Binder substitutions against a CheX-like domain

The site posed a problem of mixed chemistry: oily and aromatic side chains lay among acids and amides, many on loops. A binder had to cover the nonpolar groups without stranding the polar ones. The target was a chemotaxis phosphatase CheX-like domain-containing protein from unclassified Deltaproteobacteria. All structures and binding effects came from computer modelling, and none was measured.

Target sequence: MKTKIEKALEEATISTFEDICFMYPVPELKDIQKNLKLEAAAEVKYRGEFTGKLLIETRGGLFSAIAANILSNDSPGSRQKKDALGEIANIICGNIVPYLGLGGRGYKIESPKSLNKDELLKQKSQAKPLAKVTLNFNQGRVDVKFFVDDNSAAKEKKG

Starting minibinder, 64 residues: SAINERILMNLREFLEVAGDLYYAIEYLERVLRKQKEKFGDAPEKQELYRQIEEMIADVEKKLQ

Structure prediction before any mutation:
Amino acid sequence: MKTKIEKALEEATISTFEDICFMYPVPELKDIQKNLKLEAAAEVKYRGEFTGKLLIETRGGLFSAIAANILSNDSPGSRQKKDALGEIANIICGNIVPYLGLGGRGYKIESPKSLNKDELLKQKSQAKPLAKVTLNFNQGRVDVKFFVDDNSAAKEKKG
Amino acid sequence: SAINERILMNLREFLEVAGDLYYAIEYLERVLRKQKEKFGDAPEKQELYRQIEEMIADVEKKLQ
């Protein structure tokens, strides 16, 4: 059973891809999804009553497809692809922090940071995400993970 | 309309790899429904709606 915040993350992720990128999740297509390499990732940190981050990982051709759709450019440059992925991550994060309590007041969302493969691999040994979503597209796959720092939840509830 | 052409391109690519025709119809209907929910009777969307409806009809013929 999905938690309230996990349902919210799923809805926010779907809506962002549909409304901003006009990309619509496919039903699981087993053969297509099996051969997807990690392409790019971005991280968005937030702080306030709780601290933590959102991690977005793209696989297959999704990194390129996001930028191509947003910019109407079939061959986006590396910076354009990174900026597009970061913007998507920023929008999703902004839609999720209100679910941490008190309507999200007092939260700051930091600028997105692109992650290379080494940085992402270090993240895989980290704590379990509070919420996780996988969406499939015929261009690729996205995984979105939302984390709350362990000690922030106990300290930040009183602020 | 550039985004409409990208939507249509993605739908055509999906249909080339979709093995389950019932899933293909369900997916096309979802895209059509979501577009209509967001944009309604917008003039710039009418051709997109028509082409998606044509794709649905074409897949339905394959089920006969």

Each design was built from, and compared with, the best design so far. Target residues are labelled as such, and all others are the binder's.

Design 1. K34N replaced a lysine in helix 2 with a short, neutral amide. The starting binder had no reliable placement on the target, so K34 had no assignable partner. Predicted affinity decreased. The variant was not placed reliably either, leaving the cause unknown.

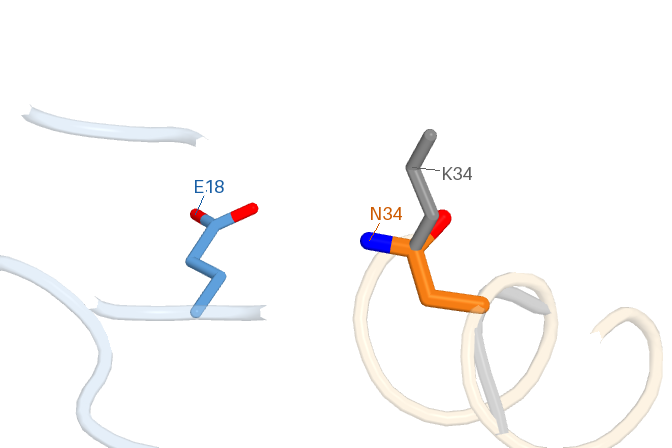
K34N near target E18, with the old binder overlaid on the new pose; in close-ups the old side chain is gray, the new one orange and target residues blue. In every panel, a dashed line is a polar contact in that particular model; some don't hold up in repeat predictions, and the text doesn't count them.

Design 2. F39W enlarged an aromatic side chain in helix 2, again with no known contacts. Predicted binding was essentially unchanged. The larger ring did not settle the binder's position, and the starting sequence was kept.

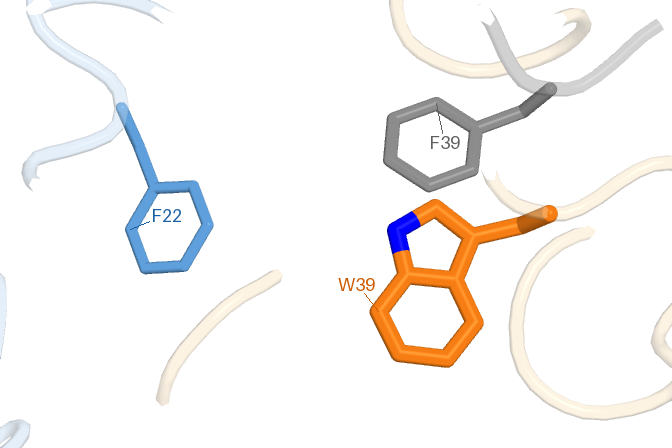
F39W with target F22.

Design 3. R12E reversed a charge in helix 1, and Y27V exchanged a helix 2 aromatic for a small branched side chain. Neither original residue had a defined partner. The pair was disfavored by the calculation. The pose remained uncertain, and the two effects could not be separated.

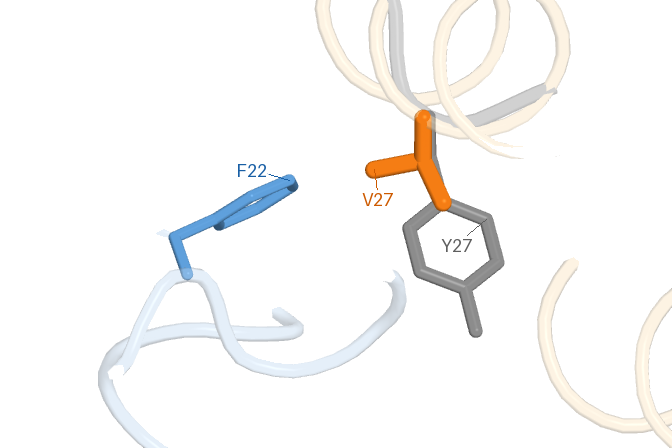
Y27V and target F22, with the old binder overlaid on the new pose.

Design 4. R6L removed a positive charge from helix 1, while K38R retained one in helix 2, both at positions without established contacts. Predicted binding was reduced. No dependable complex emerged to explain why.

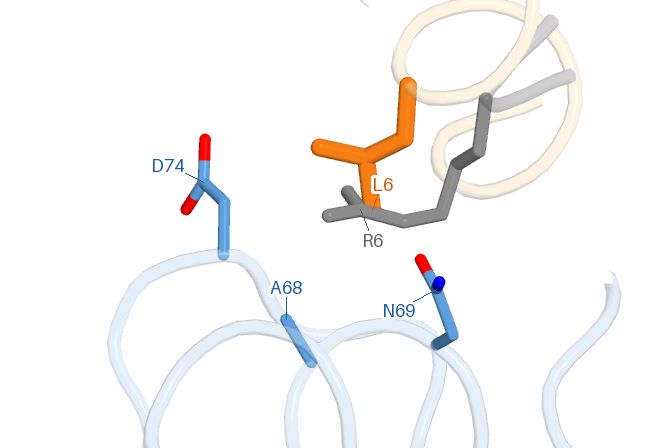
R6L beside target A68, N69 and D74.

Design 5. R6M and Y27F stripped a guanidinium and a hydroxyl from two residues whose partners were still unknown. The combination was computed to be unfavorable, again without a trustworthy pose. Like design 4 it lacked R6, but neither design isolated that loss.

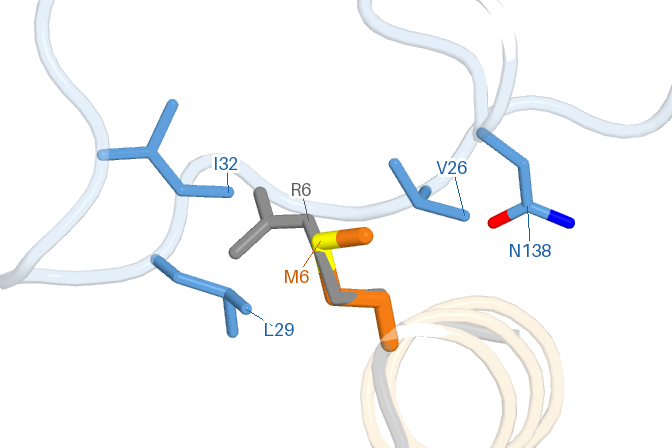
R6M with target V26, L29, I32 and N138, the old binder overlaid on the new pose.

Design 6. Q35T put a shorter, β-branched side chain in place of a helix 2 glutamine with no assigned contact. The design was less likely to bind, by the model. Its placement was too uncertain to supply a reason, and the starting sequence remained the best design so far.

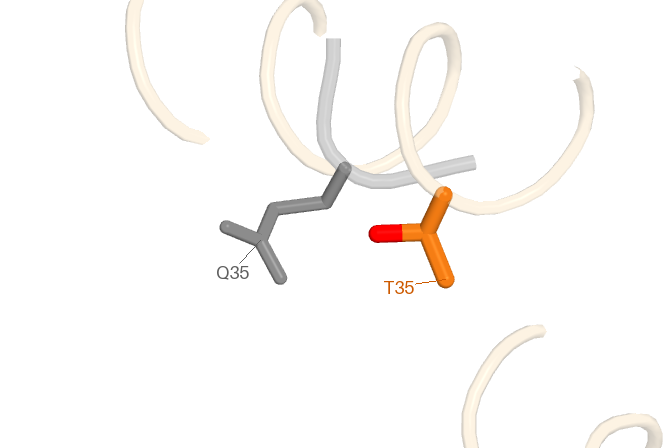
Q35T, with the old binder overlaid on the new pose and no target residue close enough to draw.

Design 7. M9R and V17R replaced two nonpolar helix 1 residues, neither with known contacts, by arginines. Predicted affinity increased greatly, and both substitutions were carried forward. The binder now had a defined pose, in which R9 formed a salt bridge with target D74 and R17 hydrogen-bonded to the backbone of target N138. These long, charged side chains may have fixed the helix at two separate points, though their individual shares were unknown.

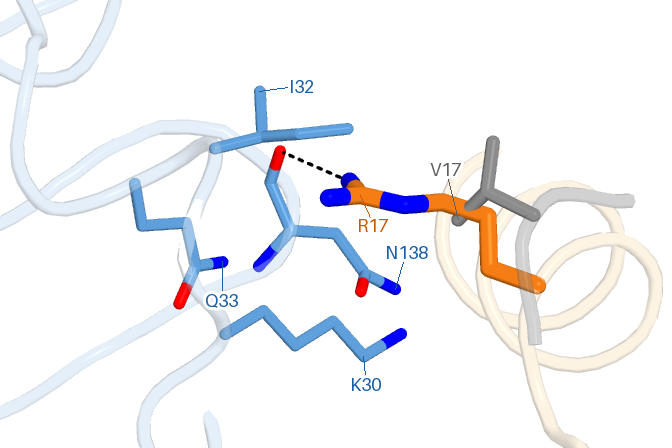
V17R among target K30, I32, Q33 and N138.

Design 8. Q35P introduced proline where the glutamine now hydrogen-bonded to target Y24. The calculation strongly disfavored it. P35 still rested against that tyrosine, but the hydrogen bond was gone, and K38 lost contact with target F22. Proline also lacks a backbone NH and probably disturbed helix 2.

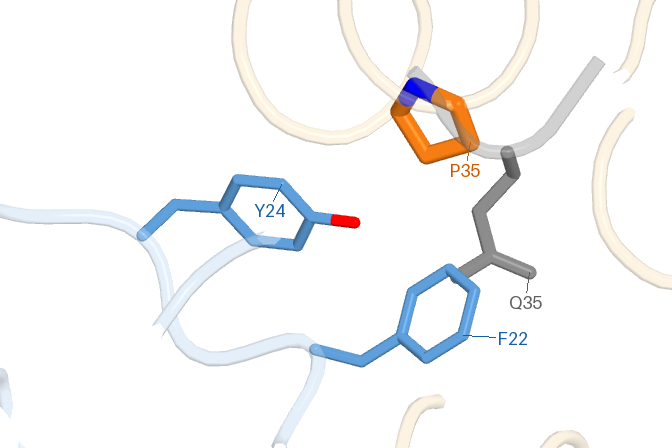
Q35P with target F22 and Y24.

Design 9. V31A shortened a side chain lying against target Y24, and F39H made a ring that touched target F22 smaller and more polar. Predicted binding was sharply reduced. A31 still reached target Y24, but H39 had no persistent partner. Contacts also changed elsewhere: N10 switched its hydrogen bond from target N138 to target N69, and R6 lost its own bond to target N69. Poorer cover of the target's two aromatic rings was a plausible cause, not attributable to either substitution alone.

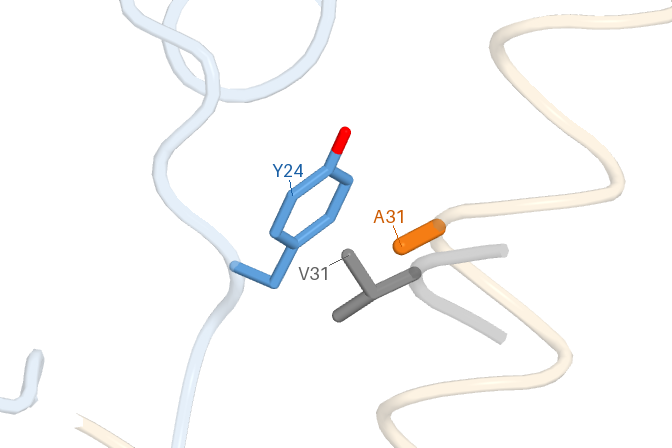
V31A with target Y24.

Design 10. R6W replaced an arginine that packed against target A68, hydrogen-bonded to target N69 and formed a salt bridge with target D74. Predicted affinity decreased steeply, and the binder no longer had a reliable pose. Tryptophan offers bulk but no charge, and probably could not serve the amide and the carboxylate together as arginine had.

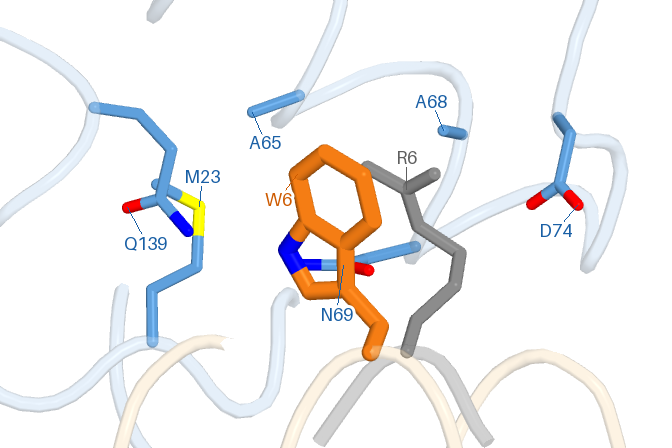
R6W among target M23, A65, A68, N69, D74 and Q139.

Design 11. A2K lengthened a residue near the start of helix 1 that touched target S72. It was favored by the calculation and joined the best design so far. K2 touched the same serine, so the contacts did not explain the gain. Longer-range attraction to target D74 was possible, although no new salt bridge appeared.

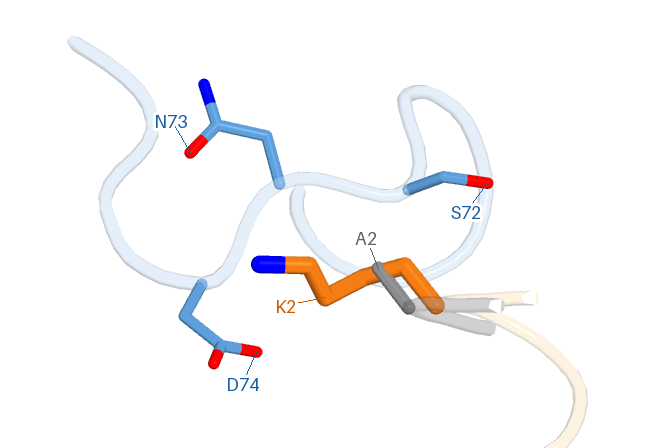
A2K beside target S72, N73 and D74.

Design 12. I7L moved the branch point of a helix 1 side chain that lay against target F22. Predicted binding stayed about the same. L7 packed against target Y24 instead, and K34 lost contact with target E18. One aromatic partner apparently substituted for another, and I7 was retained.

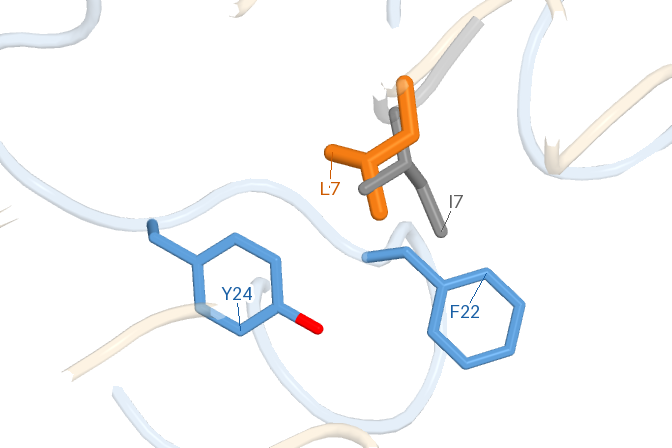
I7L with target F22 and Y24.

Design 13. R6W was tried again, now with K2 present, removing the arginine that engaged target A68, N69 and D74. It was computed to be highly unfavorable. The pose again became uncertain, suggesting that the extra lysine nearby could not stand in for R6.

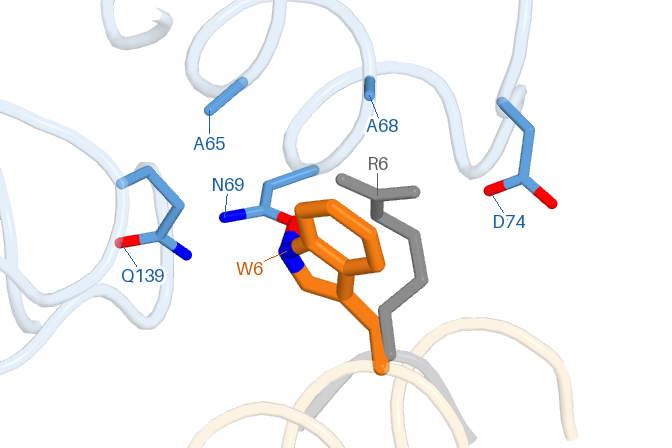
R6W with target A65, A68, N69, D74 and Q139.

Design 14. F14A removed a helix 1 phenyl ring that rested on target V26. The design was much less likely to bind, by the model. A14 only grazed target N138, while the N10 hydrogen bond to that residue and the K34 contact with target E18 disappeared. A methyl group was probably too short to cover the nonpolar part of the loop.

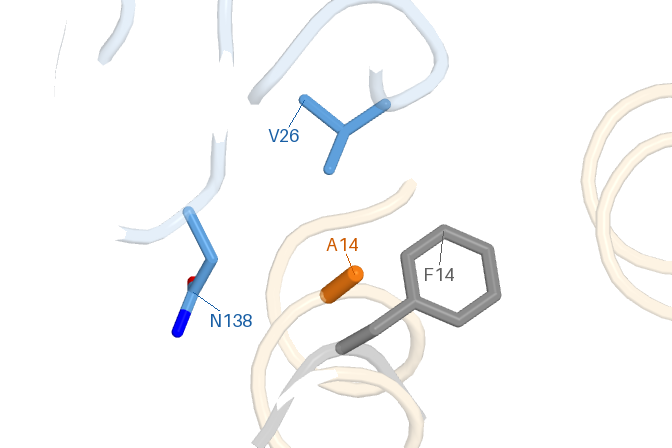
F14A with target V26 and N138.

Design 15. R9K changed the cation paired with target D74, and R17V restored valine where the arginine now lightly touched target I32 and N138. Predicted affinity fell by a large margin. K9 kept the salt bridge, V17 made only marginal contact with target N138, and the binder shifted. The surviving ion pair pointed tentatively to position 17, but lysine's more limited hydrogen bonding at position 9 could also have mattered.

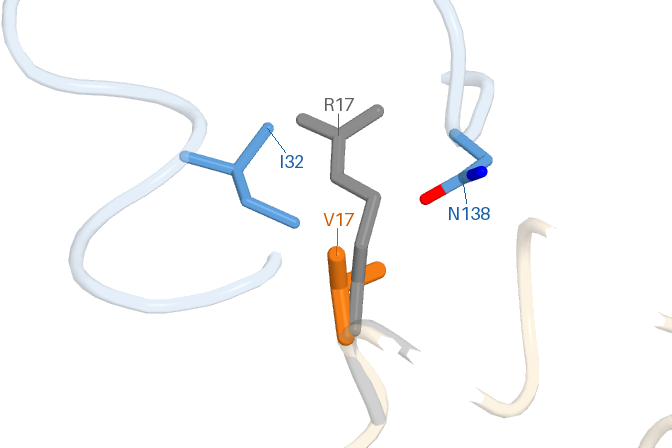
R17V near target I32 and N138, with the old binder overlaid on the new pose.

Design 16. R6Q placed a neutral amide at the position that contacted target A68, N69 and D74. It was heavily disfavored by the calculation, and no reliable pose remained. Glutamine can donate hydrogen bonds but is shorter and uncharged. Together with the tryptophan results, this suggested a need for arginine's charge and reach.

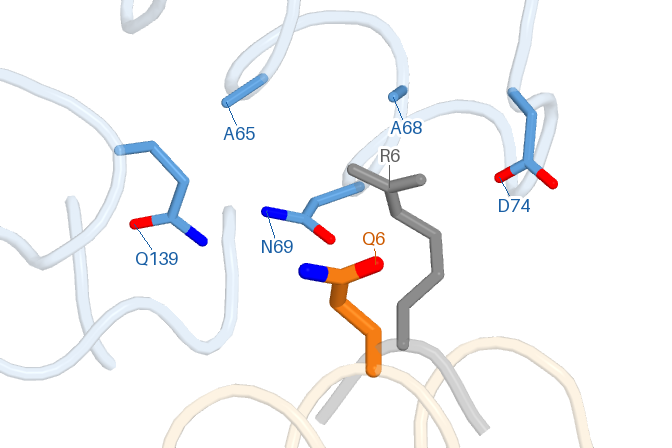
R6Q among target A65, A68, N69, D74 and Q139.

Design 17. Y27H and K38Q altered two helix 2 residues. Y27 had packed against target Y24 and V26 and hydrogen-bonded to the backbone of the former, while K38 had touched target F22. Predicted binding was greatly reduced. In a shifted pose, H27 merely brushed target E18, Y24 and P25, Q38 had no steady partner, and Y23 left target P27. Lost packing at either substituted position could have been responsible.

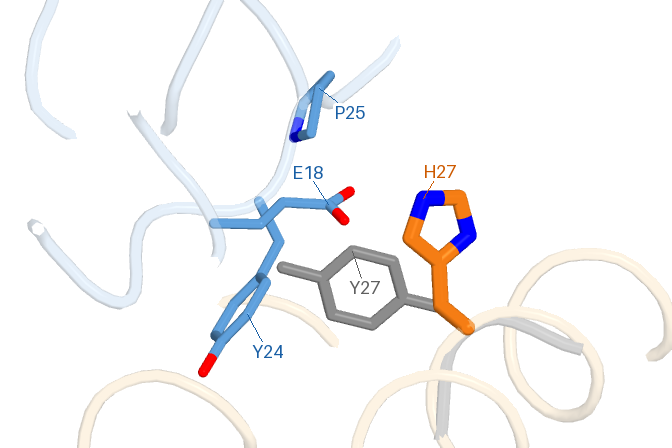
Y27H with target E18, Y24 and P25, the old binder overlaid on the new pose.

Design 18. Y27D replaced the same tyrosine, with its backbone hydrogen bond and packing against target Y24 and V26, by a short acid. This was computed to be very unfavorable. The binder shifted, and D27 lay close to target E18. Repulsion between the carboxylates probably added to the cost of losing nonpolar contact.

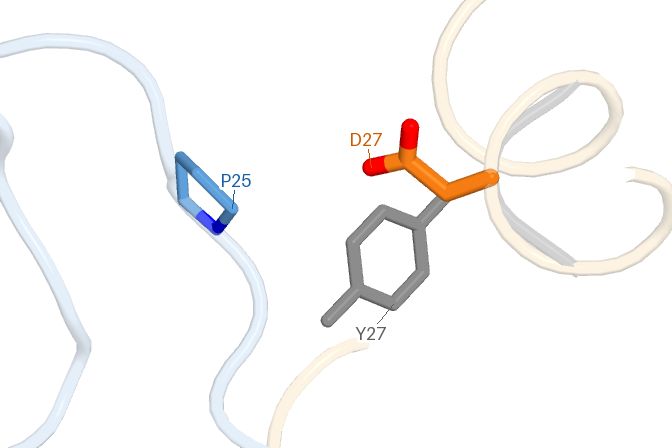
Y27D near target P25, with the old binder overlaid on the new pose.

Design 19. Y27L substituted an aliphatic side chain for that tyrosine, which touched target Y24 and V26. Predicted binding was improved, and the substitution was kept. L27 packed against target Y24 without the hydrogen bond. As the pose shifted, R6 moved from target A68 onto target N69 and S72, and N10 traded target N138 for the backbone of target F22. The same rearrangements had accompanied Y27D, so they could not by themselves explain the gain. More likely, leucine fitted against the target's ring without bringing a charge near target E18.

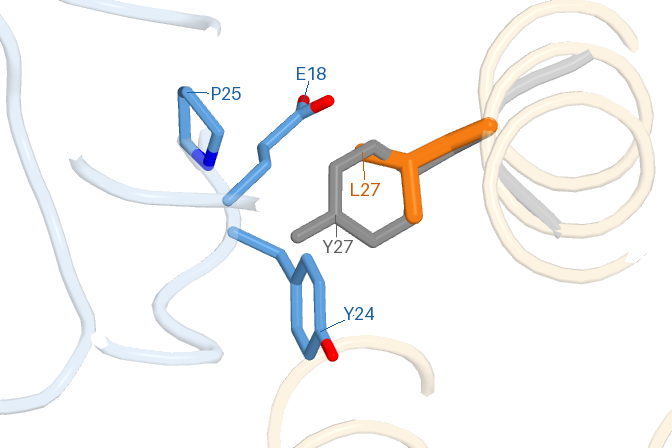
Y27L with target E18, Y24 and P25, the old binder overlaid on the new pose.

Design 19 was the best overall, carrying A2K, M9R, V17R and Y27L. It had a confidently modelled interface and far higher predicted affinity than the start.

Final sequence: SKINERILRNLREFLERAGDLYYAIELLERVLRKQKEKFGDAPEKQELYRQIEEMIADVEKKLQ

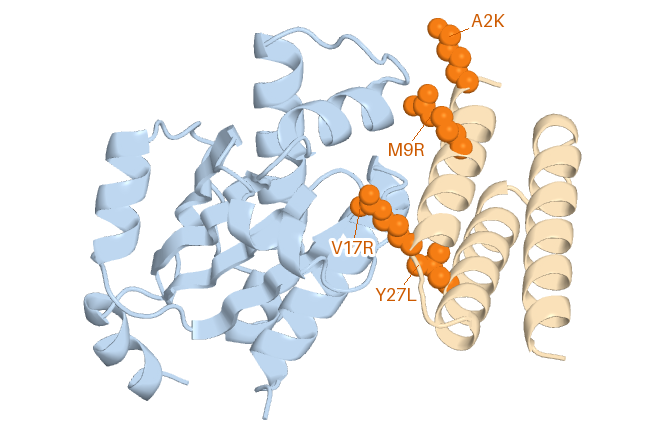
The final complex, with the target pale blue, the binder pale orange and side chains that differ from the start as orange spheres.

For this target, the predictions favored a nonpolar center flanked by positive charges. In the center, I3 and I7 covered target F22, while L11, F14, L27 and V31 gathered around target Y24, with F14 also reaching target P25 and V26. Position 14 favored a large hydrophobic side chain over alanine, position 27 preferred leucine to tyrosine, and position 7 accepted leucine or isoleucine.

At the edges, R6 had the clearest support, engaging target N69, S72 and D74. Lysine was favored at position 2, and arginines at 9 and 17 were favored as a pair, reaching target D74 and N138 respectively. N10 and Y23 hydrogen-bonded to the target's loop backbone, and R30 and K34 formed salt bridges with target E18 and D19, though these final contacts were not tested individually.

The calculations argued against neutral replacements for R6, a small residue at 14, an acid at 27 and proline at 35. They also disfavored the paired substitutions that thinned helix 2's packing against target F22 and Y24.